# An antibody Fv against a Nitrospirota peptidase-domain protein

The starting Fv covered a proline-rich loop and neighbouring strands on the target, a Peptidase S24/S26A/S26B/S26C domain-containing protein from Nitrospirota. All structures were computed, and each outcome reflects how a predictive model judged the interface, with nothing measured.

Target: MLLRTPPIKPERLGKANYFALRVRGDSMIGAGINEDDHVIVQQQETARNGDIVVALLGDETTVKFLRISGKELFLEAANPAYPPIPFTAKAHEPKILGRVVGLYRSIP

Starting Fv: VH: EVKLVESGGDLVKPGGSLKLSCAASGFTFSSYDMSWVRQTPDKRLEWVATINPNGGNTYYPDSVKGRFTISRDNAKNTLYLQMSSLKSEDTAMYYCARLQKSILHGMDYWGQGTTVTVSS VL: DIELTQSPSSLTVTAGEKVTMSCKSSQSLSHKYYDGGYLTWYQQKPGQPPKLLIYWTSRRYSGVPDRFTGSGSGRDFTLTISSVQAEDLAVYYCQNGLKLPWTFGAGTKLELK

The predicted pose of the binder on its target:
């Protein structure tokens, strides 16, 4: 499942830009990221194997693991109900918007 | 060098219970999703259960939901399947399988299987 | 649930021949943002558990000989063996990798004359 959240303007903290996104859906529940959590994202265009990233897919954003295995590069949910999404040269190739560096939950 | 060894298959009566075990070696067990898949006497394959690496999330098809429980003990490198309210249609060879991280919910290593027969 | 129909149910061929087998899905196995198809192929030799051959429709798993080729998209998928060898005698299963429950076809049995 692809997350869709409102755009949030990046905020500069020291040398890096950061932004927050509200999580929609349950694709990352196995990583402890629940619906309505906020992920804190360091804006960057690359990431390493095992990082949790925010990626753009078409006109939607999603939170997933970035996986590199052999020659395969793909986005992986922390929920087997969601298939992995490979990076390809076709339309809708994922674009990394940043790396998740933190998490917070609002207390009502 | 990846090795999965199932045990605990037996002959049981309808309504009975049975617990299967799968001993894992040759890989970091605690890093992988694990599944049970069964093969019925007509050779059809059916996915039965999946558990995530830390054991916090489990998934089942409707045919076994509420009757079967998948669990794991990462300290012992062991996967379990607790079966209850067994029916004749649960008769099968039960395989323990590892889900490959880079594969589309594909199972790259399977054990030898253990046979469960449910018969009156 | 996604139903997979494999055909033929069995094949008998001579060693060295090219074989082709089909897996047809009741629903498209494409995703909104990936159109390659979420289909997996397994090989099961007599007395052995299944072994992974092909994932994501066309990608060979490590150690699988290049005579095995997967293709297809949408609802229609094919496994081809370009030159059958004796060790290829097995039942071949396709699997839906798109959504739960993960379902399998009934298999295609490959035999040599």
């Amino acid at each position: 499942m692809l997350l869709r959240t409102p755009p949030i303007k990046p905020e500069r903290l020291g040398k890096a830009n950061y932004f927050a996104l509200r999580v929609r859906g349950d694709s990352m529940i196995g990583a402890g990221i629940n619906e309505d959590d906020h992920v804190i994202v360091q804006q960057q265009e690359t990431a390493r194997n095992g990082d949790i990233v925010v990626a753009l897919l078409g006109d939607e954003t999603t939170v997933k693991f970035l996986r590199i295995s052999g020659k395969e590069l793909f986005l992986e949910a922390a929920n087997p109900a969601y298939p992995p999404i490979p990076f390809t040269a076709k339309a809708h190739e994922p674009k990394i918007l940043g790396r998740v560096v933190g998490l917070y939950r609002s207390i009502p | 060098e990846v090795k999965l060894v199932e045990s605990g298959g037996d002959l049981v009566k309808p309504g009975g219970s049975l617990k299967l075990s799968c001993a894992a070696s040759g890989f970091t067990f605690s890093s992988y999703d694990m599944s049970w898949v069964r093969q019925t006497p007509d050779k059809r394959l059916e996915w039965v259960a999946t558990i995530n690496p830390n054991g916090g999330n489990t998934y089942y098809p409707d045919s076994v939901k509420g009757r079967f429980t998948i669990s794991r003990d990462n300290a012992k490198n062991t996967l379990y399947l607790q079966m209850s309210s067994l029916k004749s249609e649960d008769t099968a060879m039960y395989y323990c399988a590892r889900l490959q991280k880079s594969i589309l919910h594909g199972m790259d290593y399977w054990g030898q299987g253990t046979t469960v027969t449910v018969s009156s | 649930d996604i139903e997979l129909t494999q055909s033929p149910s069995s094949l008998t061929v001579t060693a060295g021949e090219k074989v082709t087998m089909s897996c047809k899905s009741s629903q498209s196995l494409s995703h909104k943002y990936y159109d390659g198809g979420y289909l997996t192929w397994y090989q099961q030799k007599p007395g052995q558990p299944p072994k992974l051959l092909i994932y994501w429709t066309s990608r060979r798993y490590s150690g699988v000989p290049d005579r095995f080729t997967g293709s297809g998209s949408g609802r229609d998928f094919t496994l081809t063996i370009s030159s059958v060898q004796a060790e290829d005698l097995a039942v071949y299963y396709c699997q839906n990798g798109l959504k739960l429950p993960w379902t399998f076809g009934a298999g295609t049995k490959l035999e040599l004359k």

H: and L: mark the binder's heavy and light chains, each numbered sequentially; unprefixed residues are the target's. Each trial altered the parent, the best design so far.

## Trial 1: L:Tyr34Trp, L:Gly97Ser, L:Leu100Pro

L:Tyr34 rested on Pro86, L:Gly97 grazed Pro83, and L:Leu100 met Ala81. The modelled interface deteriorated, leaving no reliable pose. Tryptophan's bulk or proline's backbone constraint may have disturbed the loops.

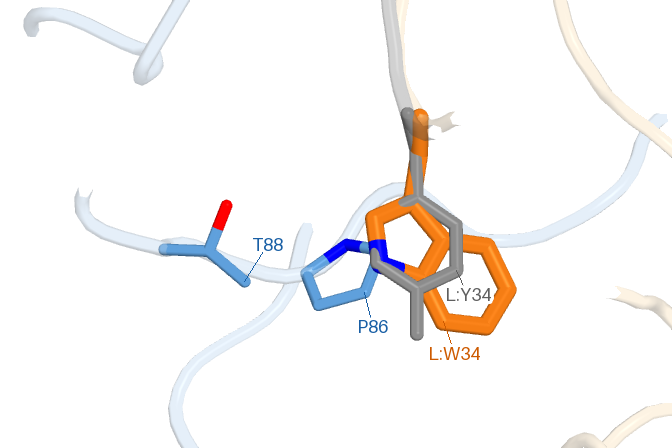
L:Tyr34Trp near Pro86 and Thr88, with the old side chain gray, the new orange and target residues blue. The close-ups each come from a single predicted structure, whose polar contacts are dashed; the text counts only contacts that most of the models share.

## Trial 2: H:Asn57Lys, L:Tyr38Trp

H:Asn57 brushed Ile29 and Gly30, while L:Tyr38 lay against Pro83 and Pro84, hydrogen-bonding to the latter's backbone. The modelled interface deteriorated sharply, and placement became uncertain. Tryptophan lacks tyrosine's hydroxyl, a possible cause, though lysine may also have suited nonpolar Ile29 poorly.

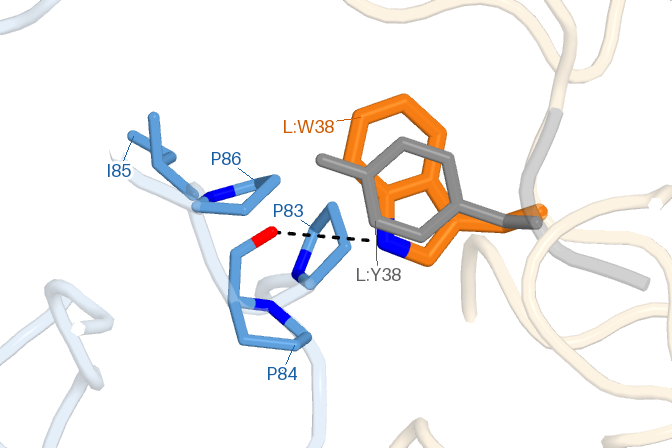
L:Tyr38Trp beside Pro83, Pro84, Ile85 and Pro86.

## Trial 3: L:Tyr55Asp, L:Gly97Leu

Framework residue L:Tyr55 touched and hydrogen-bonded to Glu72; L:Gly97 skimmed Pro83. The modelled interface held about level, and the parent stayed. L:Asp55 made no lasting contact and L:Leu97 remained marginal, suggesting that the tyrosine's bond was dispensable or its loss offset.

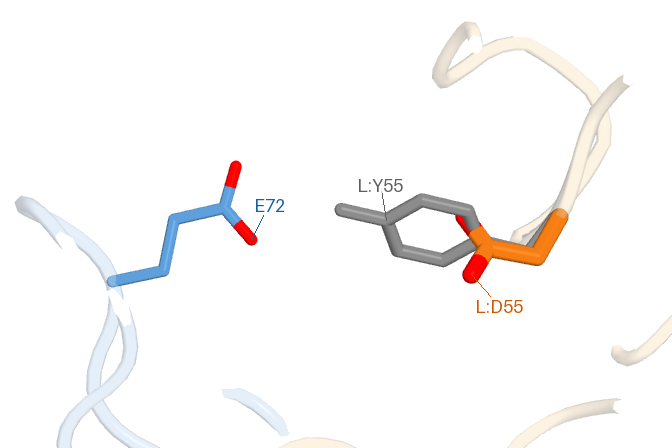
L:Tyr55Asp near Glu72.

## Trial 4: H:Asn57Leu, H:His105Asp, L:Asp35Thr

H:Asn57 lay at the edge of Ile29 and Gly30. H:His105 touched Pro83 and bonded to Tyr82's backbone, and L:Asp35 formed a salt bridge with Lys90. A large deterioration of the modelled interface followed, without a dependable pose. Placing aspartate against a largely nonpolar loop was one possible cost.

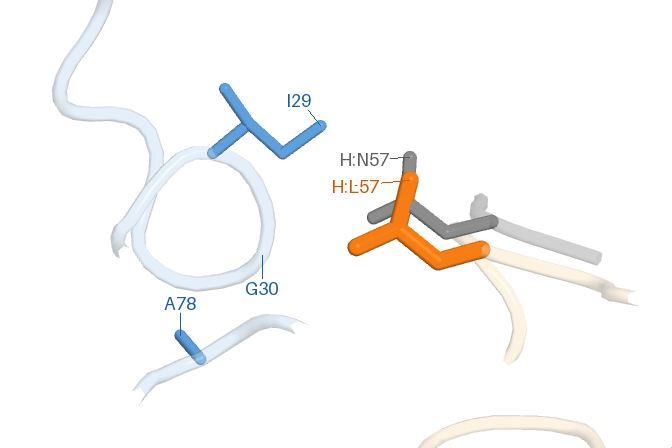
H:Asn57Leu near Ile29, Gly30 and Ala78.

## Trial 5: H:Asn57Tyr, H:Lys101Tyr, L:Leu100Met

H:Asn57 scarcely reached Ile29 and Gly30, H:Lys101 grazed Glu76, and L:Leu100 sat on Ala81. The modelled interface improved, making this the parent. H:Tyr57 settled on Ile29, and L:Met100 on Pro80. H:Tyr101 covered Glu76 and Ala77, hydrogen-bonding to Ala77's backbone. Broad rings probably turned glancing contacts into real packing, although no change was isolated.

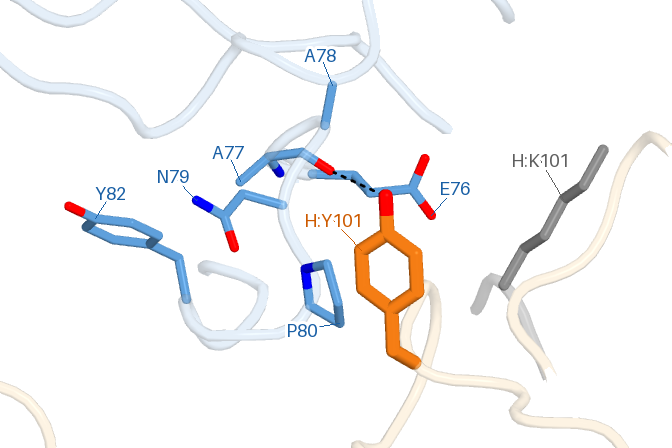
H:Lys101Tyr near Glu76, Ala77 and Pro80, with the old binder laid onto the new pose.

## Trial 6: H:Asp33Tyr, H:Ile103Thr

H:Asp33, in CDR-H1, now touched Pro80; H:Ile103 had no stable partner. The pair improved the modelled interface and was kept. H:Tyr33 lay on Pro80 and bonded to Asn79's backbone, while H:Thr103 brushed Pro84. An aromatic face plausibly suited proline better than a carboxylate, perhaps outweighing contacts lost by H:Tyr59 and H:His105.

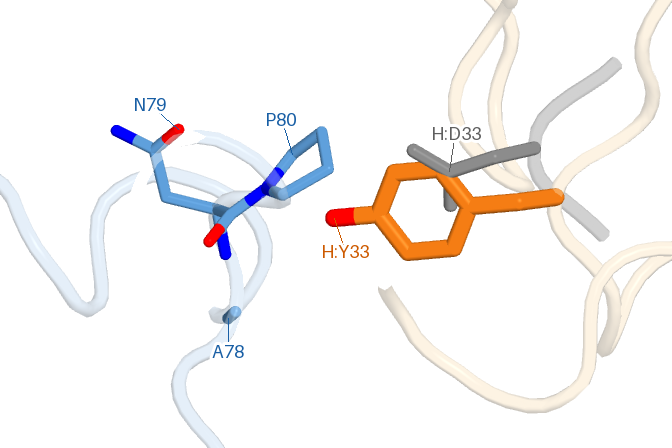
H:Asp33Tyr beside Ala78, Asn79 and Pro80.

## Trial 7: H:His105Asn, H:Gly106Ala, L:Gly37Ala

H:His105 now rested on Phe74, and neither glycine consistently touched the target. The modelled interface improved, and all three changes passed into the parent. H:Asn105 met Pro84, while H:Tyr57 and H:Tyr101 gained backbone hydrogen bonds to Ile29 and Ile68. L:Asp35 lost its salt bridge. The alanines made no steady contact but may have stiffened their loops.

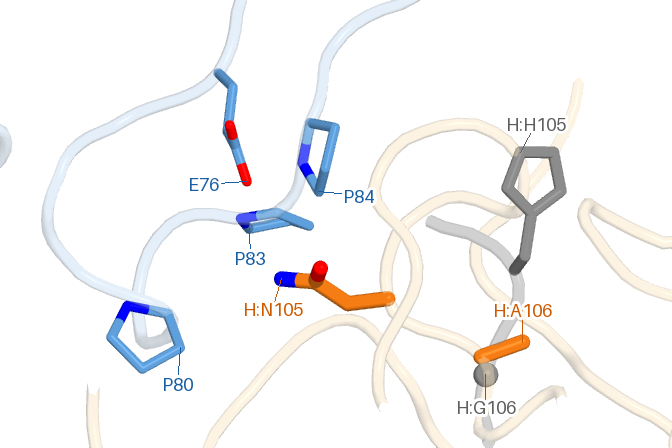
H:His105Asn and H:Gly106Ala near Pro83 and Pro84, with the old binder laid onto the new pose.

## Trial 8: H:Leu104His, H:Asn105Leu, L:Tyr33Ser

H:Leu104 spanned Phe74, Pro84 and Pro86, and H:Asn105 touched Pro84. L:Tyr33 covered Leu57, Gly58 and His92 and bonded to Asp59. The modelled interface deteriorated badly, with no trustworthy pose. Serine could hardly have replaced that ring, though either CDR-H3 change may have contributed.

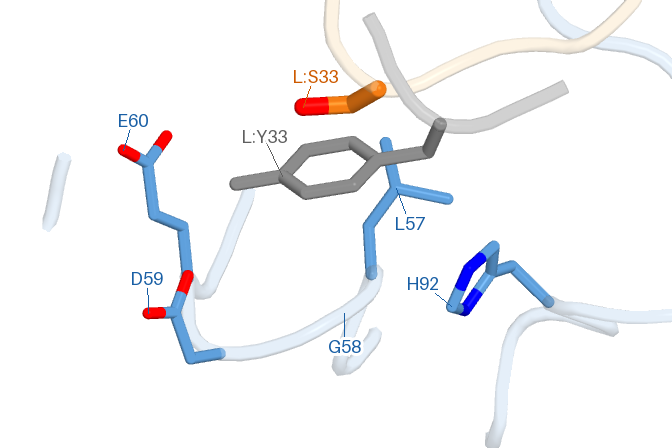
L:Tyr33Ser near Leu57, Gly58, Asp59 and His92.

## Trial 9: L:Tyr38Phe, L:Leu98Ile

L:Tyr38 lay on Pro83 and bonded to Pro84's backbone; L:Leu98 skimmed Ala81 and Pro83. Though conservative, these changes greatly deteriorated the modelled interface and left its pose unresolved. Phenylalanine keeps the ring but drops the hydroxyl, pointing to that hydrogen bond without clearing the isoleucine.

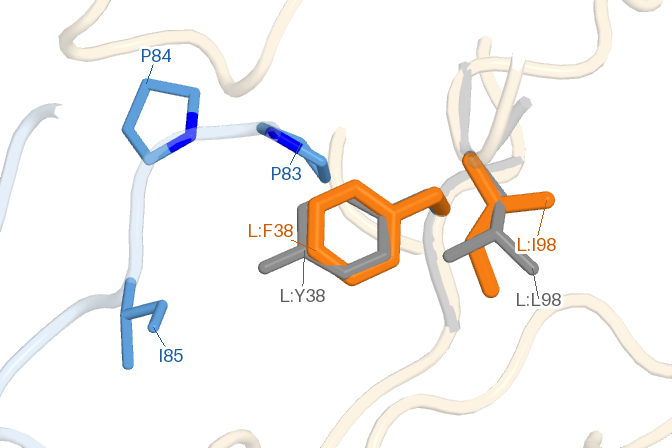
L:Tyr38Phe and L:Leu98Ile near Pro83, Pro84 and Ile85, with the variant laid onto the earlier pose.

## Trial 10: H:Tyr101Lys, L:Ser58Asp, L:Met100Leu

H:Tyr101 covered Arg67, Ser69, Phe74 and Glu76 and bonded to Ile68's backbone. L:Ser58 had no regular partner, and L:Met100 touched Pro80 and Ala81. The modelled interface deteriorated steeply. H:Lys101 only grazed Phe74 and Glu76, L:Leu100 kept just Ala81, and L:Asp58 found no partner. The two reversions probably surrendered useful packing.

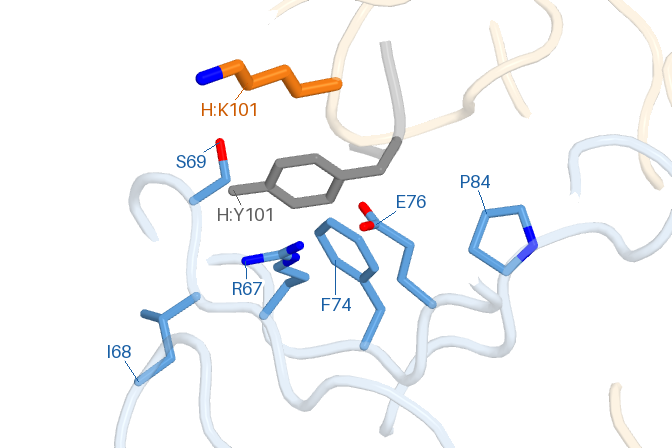
H:Tyr101Lys near Arg67, Ser69, Phe74 and Glu76.

## Trial 11: H:Tyr59Glu, H:Tyr101Arg, L:Tyr34Ile

H:Tyr59 rested on Pro80, H:Tyr101 on the strands around Phe74, and L:Tyr34 on Leu57, Ile85 and Ala89. Deterioration of the modelled interface was severe, and no convincing pose emerged. Removing these rings together likely stripped too much packing.

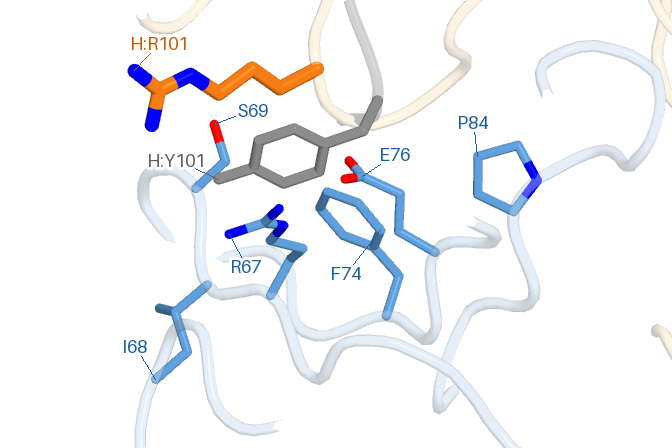
H:Tyr101Arg near Arg67, Phe74 and Glu76.

## Trial 12: H:Tyr33Arg, H:Asn105Ser

H:Tyr33 touched Pro80 and bonded to Asn79's backbone; H:Asn105 met Pro84. The modelled interface deteriorated. Yet H:Arg33 retained Pro80, paired with Glu76 and bonded to Ala77's backbone, while H:Ser105 kept Pro84. These contacts did not explain the decline.

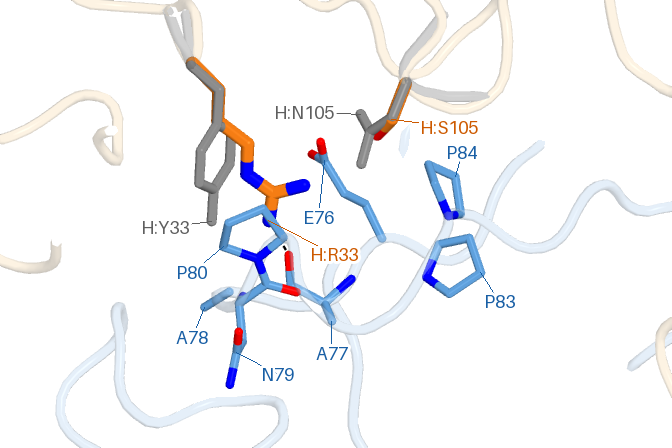
H:Tyr33Arg and H:Asn105Ser near Glu76, Pro80 and Pro84.

## Trial 13: H:Leu104Ile, L:Gly97Ala

H:Leu104 lay across Phe74, Pro84 and Pro86, while L:Gly97 brushed Pro83. The modelled interface improved, giving a new parent. H:Ile104 had no persistent contact, and L:Ala97 stayed marginal. H:Tyr101, however, left Arg67 and Ile68 for Ala77 and Pro80, bonding to Ala77's backbone. The benefit may have been indirect, through a reshaped CDR-H3.

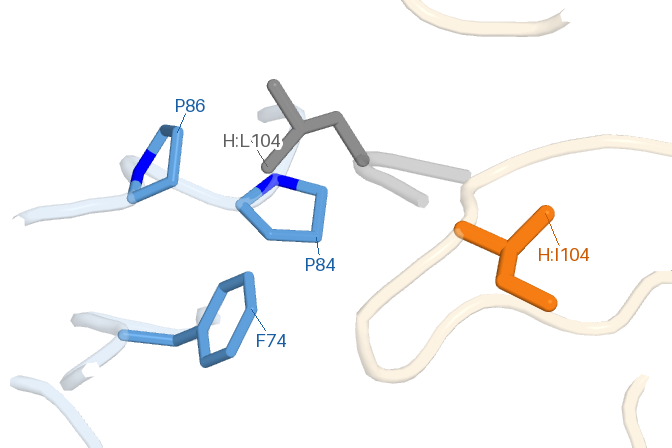
H:Leu104Ile near Phe74, Pro84 and Pro86.

## Trial 14: H:Tyr101His, L:Tyr38Trp

H:Tyr101 nestled among Glu76, Ala77, Pro80, Pro83 and Pro84, bonding to the backbones of Ala77 and Tyr82. L:Tyr38 still held Pro83 and Pro84's backbone. The modelled interface deteriorated heavily, and the pose became doubtful. Both replacements were aromatic, suggesting that tyrosine's shape or hydroxyl mattered at one or both sites.

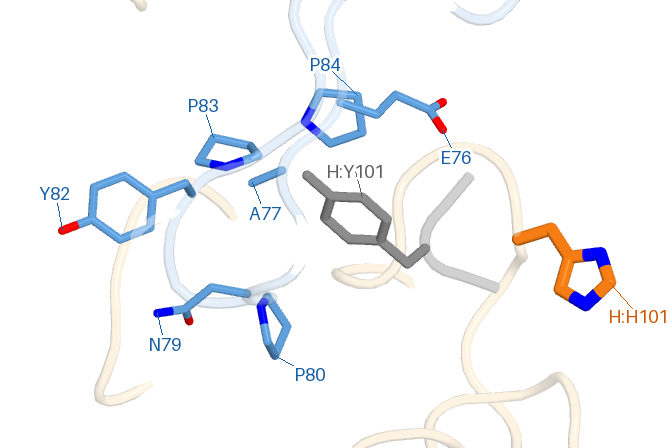
H:Tyr101His near Ala77, Pro80 and Tyr82, with the variant laid onto the earlier pose.

## Trial 15: H:Tyr59Gly, L:Tyr34His

H:Tyr59 covered Asn79 and Pro80 and hydrogen-bonded to Asn79; L:Tyr34 rested on Pro86. A large deterioration of the modelled interface resulted. The pose shifted: H:Gly59 lost touch, L:His34 met Ile85, and H:Tyr101 left Ala77 and Pro80. The replaced rings may have held the Fv in register.

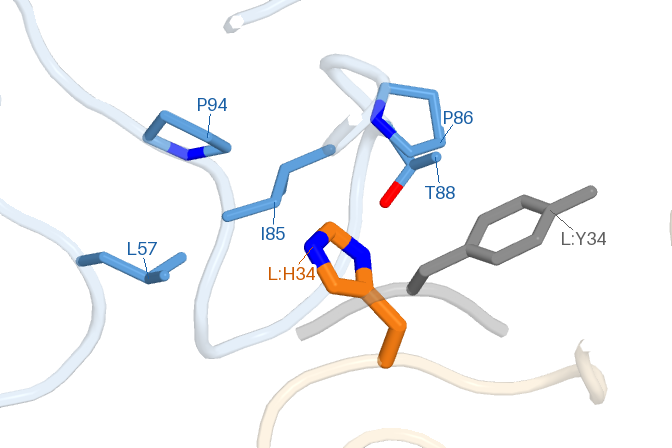
L:Tyr34His near Ile85 and Pro86.

## What the target wants

The best design came from trial 13 and also carried the changes from trials 5, 6 and 7. Its modelled interface was confident and much improved over the start.

Final Fv: VH: EVKLVESGGDLVKPGGSLKLSCAASGFTFSSYYMSWVRQTPDKRLEWVATINPNGGYTYYPDSVKGRFTISRDNAKNTLYLQMSSLKSEDTAMYYCARLQYSTINAMDYWGQGTTVTVSS VL: DIELTQSPSSLTVTAGEKVTMSCKSSQSLSHKYYDGAYLTWYQQKPGQPPKLLIYWTSRRYSGVPDRFTGSGSGRDFTLTISSVQAEDLAVYYCQNALKMPWTFGAGTKLELK

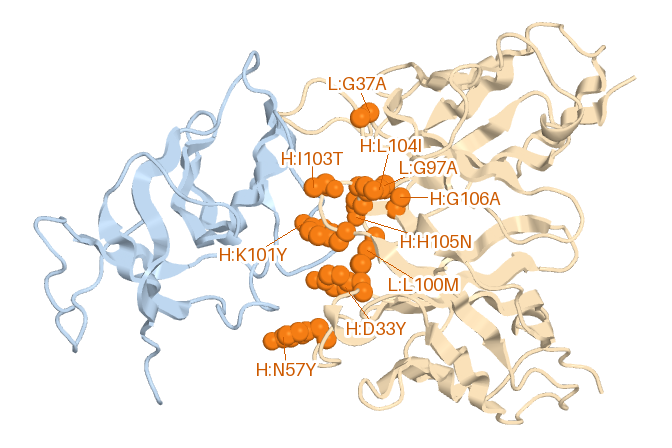
The final complex, with the target pale blue, the binder pale orange and changed side chains as orange spheres.

Because changes came in groups, individual preferences remained inferences. The predictions favored tyrosines around the proline-rich loop, combining flat packing surfaces with hydrogen bonds: H:Tyr101 reaching the backbones of Ala77 and Tyr82, L:Tyr38 reaching Pro84's backbone, H:Tyr33 and H:Tyr59 on Pro80, and L:Tyr34 on Pro86. H:Tyr57 on Ile29 and L:Tyr33 on Leu57 extended this coverage.

L:Met100 and the unchanged L:Trp56 and L:Trp102 supplied further nonpolar packing, while L:Lys32 and L:Arg59, also unchanged, paired with Glu60 and Glu72. Neutral H:Asn105 and alanines at H:106, L:37 and L:97 accompanied gains.

The predictions disfavored every variant that replaced L:Tyr38, L:Tyr34, H:Tyr59 or H:Tyr101, even with another aromatic residue. They also went against variants that traded interface tyrosines in the CDRs for tiny or charged side chains, even when a new salt bridge formed.